Changing a nanobody against a bacterial DNA-binding protein

The target is a DNA-binding protein from the Terrabacteria group, possibly just one domain of it. The site combines a helical face with a neighbouring beta strand and its flanking loops.

Target sequence: MEQQGKPGKEWLETLLKLMGLPAEVKLDYRSNGLSDSDECWLIINDNQLKPEQIALLLGNGGEGLDAIQYLANTLINLSVDSSEQQGFTVELCGYRLKRQEELKIWVQQIAQQVRQTGREIEMSSLSSAERRQIHSFLQDSPDLETESRGQEPDRRLVIKPR

Starting nanobody: QVQLVESGGGSVQAGGSLRLSCAASGSVSDILPMGWYRQAPGKQRELVAAIMRDFGEVYADFVKGRFTISRDNAKNTVYLQMNSLKPEDTAVYYCKAYSIKDKRGKEVEDYWGQGTQVTVSS

Structure prediction before any mutation:
Amino acid sequence: MEQQGKPGKEWLETLLKLMGLPAEVKLDYRSNGLSDSDECWLIINDNQLKPEQIALLLGNGGEGLDAIQYLANTLINLSVDSSEQQGFTVELCGYRLKRQEELKIWVQQIAQQVRQTGREIEMSSLSSAERRQIHSFLQDSPDLETESRGQEPDRRLVIKPR
Amino acid sequence: QVQLVESGGGSVQAGGSLRLSCAASGSVSDILPMGWYRQAPGKQRELVAAIMRDFGEVYADFVKGRFTISRDNAKNTVYLQMNSLKPEDTAVYYCKAYSIKDKRGKEVEDYWGQGTQVTVSS
């Protein structure tokens, strides 16, 4: 399991150096929240980067970080047997945790509006990961129900009274 | 610390269109969702539409595809395009923005604009 983390760390450190943004990468193994599969977090040390360099790596809406994560998952695993392949999450400045907290707060505000009005609210332009997070945030709310409607790319999430 | 200025309200006949704008100024780096609420006489303020900085749009069920929210993050401005307007859309429309003030307590600070009147005559 841990055999793929060190190659992942080295790959990402090399990529950052080649981009002119050298930083150390820390390994952290975590559950992915939906299965028992381990997930390797590659955490970029932001202490070694200036604010403008951090903004460059994150990109608009985290697109830069997502792209690096896609490459990690694609390229590191190319030389690995299917039984030894590893999922990677690339993190910088707690960006993914901060985004999750922002989404949770917003969903709580939307939930309050549904409670106040008794009418459903439809959320669009969400990724499948974001829809799953919102379902998870609201699963312990006995007065509310969440439902996905439609098909990709137009799949929507509806929050409504139960 | 954040000021919201609405524009674009006015009077229009049923079936018409209006475009509302809301520009945020001040400490704008902490602003998360922006959106629109409306309040008709004798009614409570209700959500119309909202948009997160990087993802997600929400609409009240009465919008039914007639309104579109959009956001220009570079200008810290949110827009509401309102089409196929009905007399029941007559209300004061308020811009709202949220920020997170206290991370330990998850405290949310609300900012409201002064409101802009939308009147739809039959």

Every structure and binding outcome here is computed rather than measured. Numbering runs sequentially along each chain and follows no antibody scheme.

In the starting model, the binder's CDR2 runs alongside the target strand, with G56, E57 and Y59 making backbone hydrogen bonds to target S125, S124 and E122, respectively. Binder P33, A50, M52 and V58 gather around W106 on the target helix. CDR3 and the framework reach the same helix, and binder D61 forms a salt bridge with target R119. Each variant is made from the best design so far, the baseline, and compared with it.

1. Against the baseline, F55->I likely ties on binding. This CDR2 phenylalanine lies against target R99, L103 and E130, while isoleucine keeps only L103. Binder D54 gains a salt bridge to target R99, which may offset the lost contact. F55 stays.

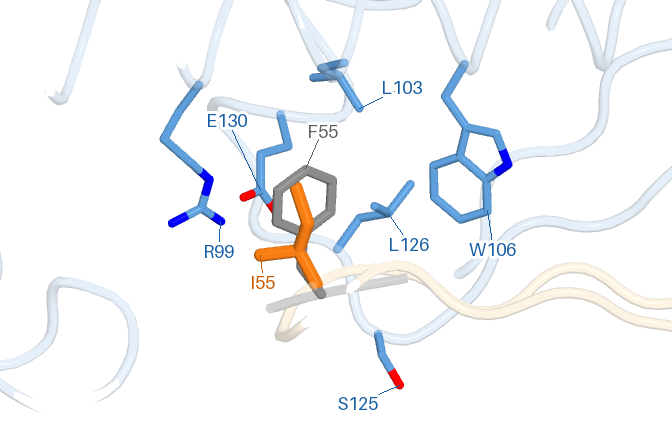
F55->I near target R99, L103 and E130, with the old side chain in gray, the new one in orange and target residues in blue. Each close-up shows one of several predicted models, with close polar atoms joined by dashes; a bond that most other predictions lack is treated as absent in the text.

2. The E57->I variant should bind the target more tightly than the baseline. This CDR2 position keeps its backbone hydrogen bond to target S124, and isoleucine adds contact with S125. Beta-branched residues favor extended backbones, so the change may steady the strand pairing. E57->I is carried forward.

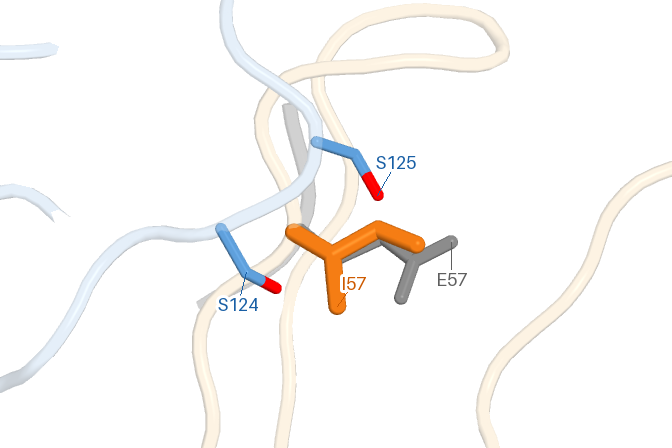
E57->I beside target S124 and S125.

3. Compared with the baseline, the binder carrying D54->R shows a predicted loss of affinity. The CDR2 aspartate has no consistent partner in this baseline, whereas arginine reaches target E63 and forms a salt bridge. That added contact does not explain the loss, though an exposed ion pair may not repay the cost of ordering a long side chain. D54 stays.

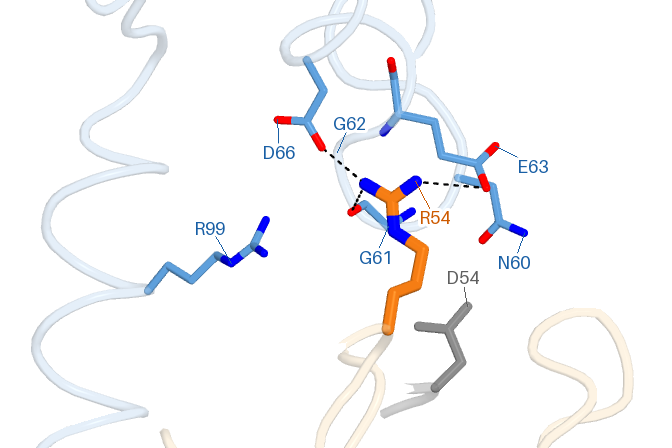
D54->R with target E63, D66 and R99.

4. L32->Y probably impairs binding. The CDR1 leucine has no persistent target contact at this stage. Tyrosine meets target K98 and E102 and hydrogen bonds to the latter. In CDR3, Y98 gains a hydrogen bond to target Q109, and V108 reaches target I105. These gains leave the poorer prediction unexplained, and L32 stays.

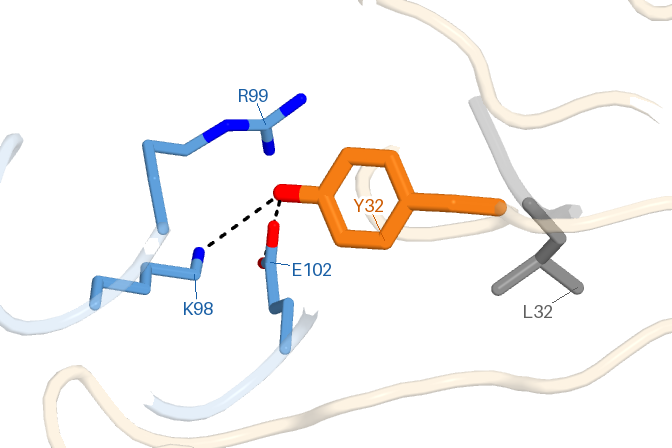
L32->Y near target K98, R99 and E102.

5. M52->N is predicted to favor complex formation. In CDR2, methionine touches target E102 and W106, while asparagine keeps just W106. Binder R45 gains a backbone hydrogen bond to target Q116, and binder F55 meets E102. On the other hand, binder G56 and I57 lose their contacts with target S125, and binder D54 approaches the like-charged E102. The shorter side chain may let the whole interface settle more comfortably. M52->N joins the baseline.

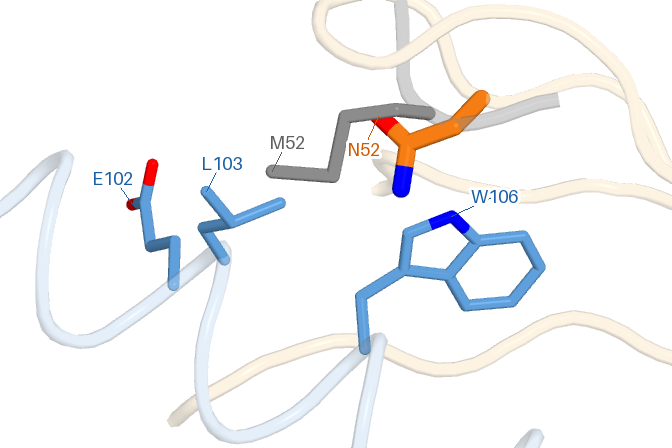
M52->N beside target E102, L103 and W106.

6. For I57->V, the computed verdict is an equivalent binder. Valine preserves the backbone pairing with target S124, though a further hydrogen bond to that residue disappears. Both side chains are beta-branched, which fits the idea that strand preference matters here. I57 stays.

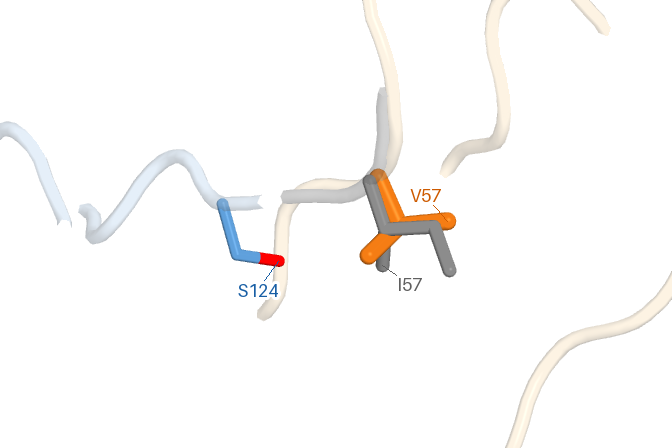
I57->V next to target S124.

7. D54->S is expected to tie with the baseline on binding. Aspartate now rests against target R99, close to the negative E102, while serine only grazes R99 and E130. Binder L32 loses contact with E102, and binder Y98 and I100 lose target I105. Relief of charge repulsion may balance these losses. The baseline keeps D54.

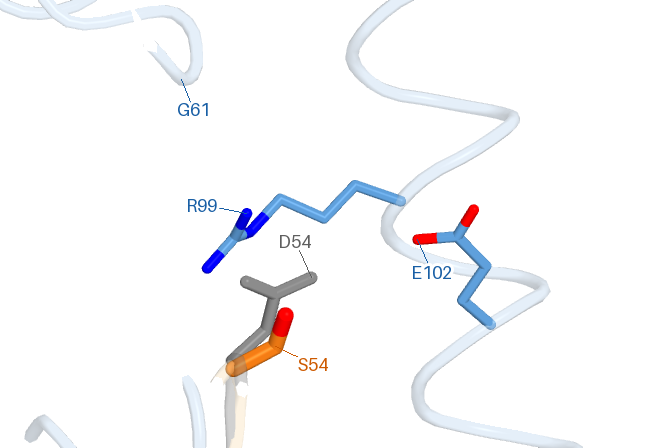
D54->S with target G61, R99 and E102.

8. The V58->L variant should bind far less tightly than the baseline. This CDR2 valine sits between the target's helix and strand, against W106, I110 and M123. Leucine trades M123 for I121, and binder L47 loses its backbone hydrogen bond to target Q113. The longer side chain plausibly props the two surfaces apart. The change is dropped.

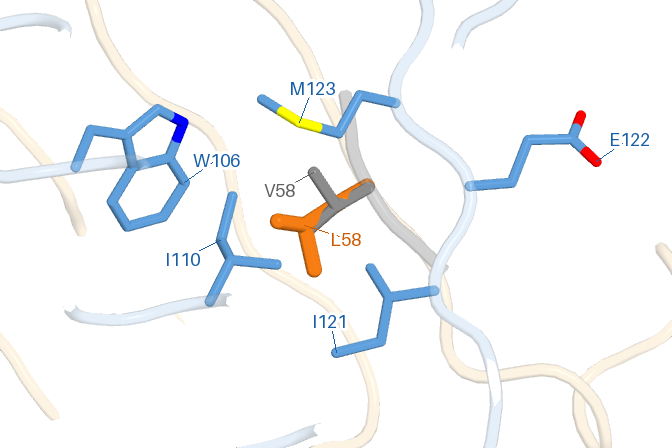
V58->L among target W106, I110, I121 and M123.

9. Relative to the baseline, F55->L shows a loss of modelled affinity. Leucine retains target L103 and E130 but gives up the ring's contacts with R99, E102 and W106. Binder A50 also leaves W106, and binder I57 loses a hydrogen bond to target S124, although D54's repulsion with E102 eases. Isoleucine was tolerated here earlier, so the cost may reflect leucine's shape or the altered baseline more than a need for a ring. F55 stays.

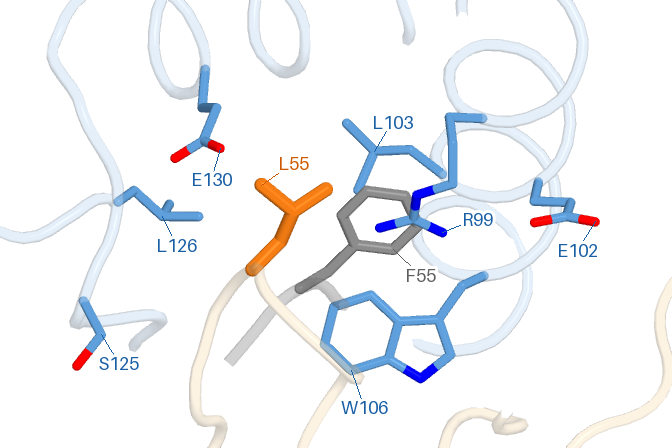
F55->L among target R99, E102, L103, W106 and E130.

10. N52->S is predicted to impair binding severely. Both residues touch target W106, and the only contact lost is between binder Y98 and target I105, which hardly explains so large an effect. Since methionine also does worse, asparagine may offer a particular match of size and polarity. N52 stays.

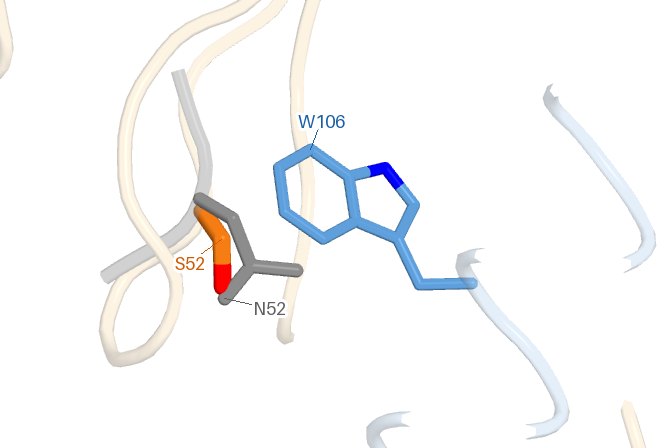
N52->S beside target W106.

11. Y59->V likely disfavors complex formation. This CDR2 position keeps its backbone bond to target E122. Binder G56 and I57 regain target S125, and binder K64 forms a salt bridge with E122. However, binder R45, A50 and F55 lose target Q116, W106 and E102, respectively. The nanobody seems to lean toward the strand at the expense of the helix. Y59 stays.

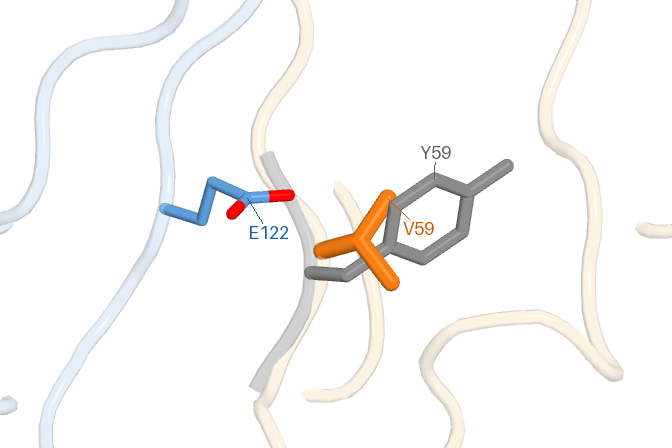
Y59->V next to target E122.

12. For P33->Y, the predicted verdict is equivalent binding. The CDR1 proline rests on target W106, and tyrosine keeps that contact while adding a hydrogen bond to Q109. Binder F55 gains a backbone hydrogen bond to W106. Meanwhile, binder Y37 loses target Q113, binder Y98 loses W106, and binder I57 loses a hydrogen bond to target S124. Gains and losses apparently cancel, and P33 stays.

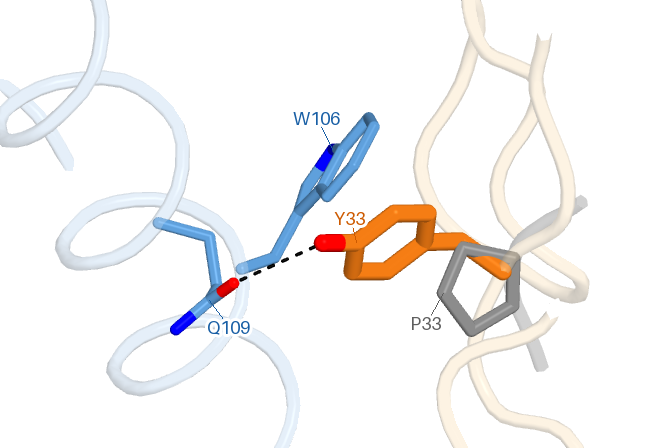
P33->Y with target W106 and Q109.

13. Against the baseline, V58->A likely wins on binding. Of valine's target partners, W106, I110 and M123, alanine retains only I110. Binder F55 loses target R99 and E102, and binder D54 exchanges one like-charged neighbour, E102, for another, E130. The contacts alone do not explain the gain, but alanine beating valine and valine beating leucine suggests that space is tight here. V58->A is carried forward.

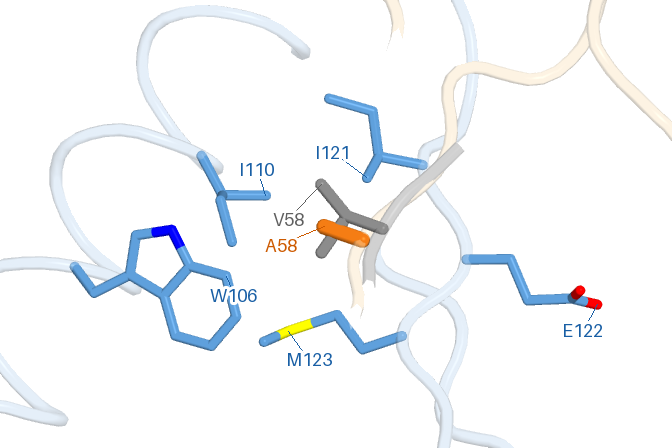
V58->A among target W106, I110, I121 and M123.

14. The A50->I variant is expected to bind less tightly than the baseline. Alanine at this CDR2 position touches target W106, and isoleucine extends to I110 as well. Binder R45 loses its backbone hydrogen bond to target Q116. As at position 58, extra bulk may keep the nanobody from seating closely. A50 stays.

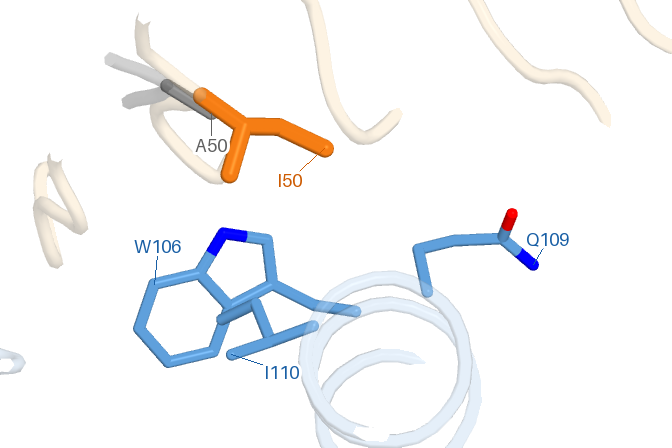
A50->I near target W106, Q109 and I110.

15. Compared with the baseline, G56->N shows no appreciable change in predicted affinity. The CDR2 glycine only brushes target W106 and the stretch from S124 to L126. Asparagine lies against W106 and L126 and hydrogen bonds to E130 and the S125 backbone, while binder R45 loses its bond to target Q116. That loss and the cost of desolvating an amide may cancel the gains. G56 stays.

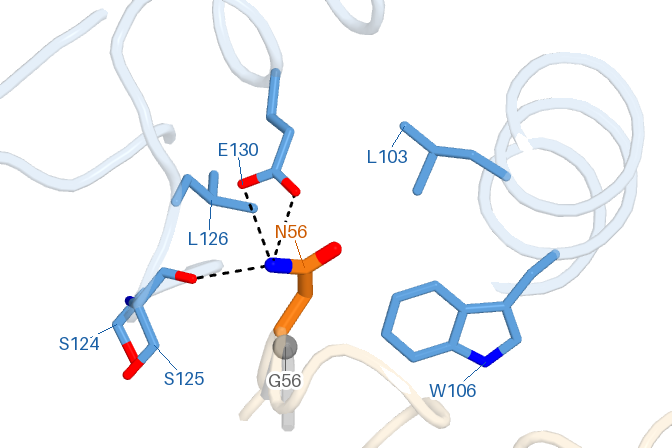
G56->N among target W106, S125, L126 and E130.

The best design overall is M52->N + E57->I + V58->A. It is predicted to bind far better than the starting nanobody, with moderate confidence in the modelled interface.

Final sequence: QVQLVESGGGSVQAGGSLRLSCAASGSVSDILPMGWYRQAPGKQRELVAAINRDFGIAYADFVKGRFTISRDNAKNTVYLQMNSLKPEDTAVYYCKAYSIKDKRGKEVEDYWGQGTQVTVSS

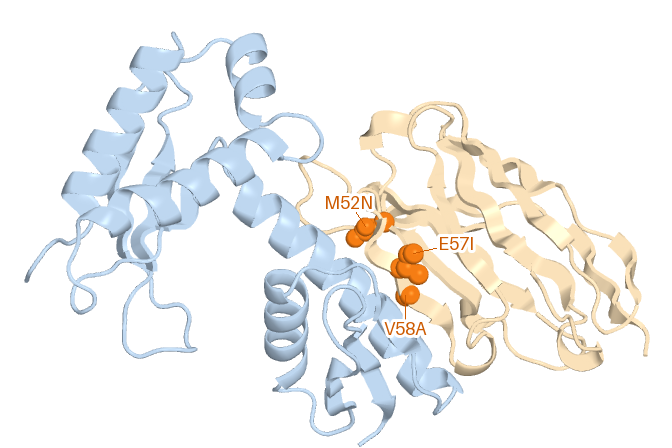
The final complex, with the target in pale blue, the binder in pale orange and the side chains of M52->N + E57->I + V58->A as orange spheres.

The predictions favor a binder that pairs with the target strand while sitting close to the helix. Binder I57, Y59 and D61 make backbone bonds to target S124, E122 and E120, and binder P33, A50 and N52 surround target W106. Framework Y37, Q44, R45 and L47 hold target Q113 and Q116, while CDR3 Y98 and I100 cover target I105. Binder D54 and D61 add salt bridges to target R99 and R119.

On the binder, the preferred side chains are alanine at 50 and 58, asparagine at 52, isoleucine or valine at 57, and tyrosine over valine at 59. Phenylalanine beats leucine at 55, although it is not among the final model's steady contacts. Tyrosine at 33, serine at 54 and asparagine at 56 are tolerated without benefit. Above all, the predictions argue against leucine at 58 and serine at 52. They also disfavor tyrosine at 32, isoleucine at 50 and arginine at 54, each of which adds bulk and contacts yet weakens predicted binding.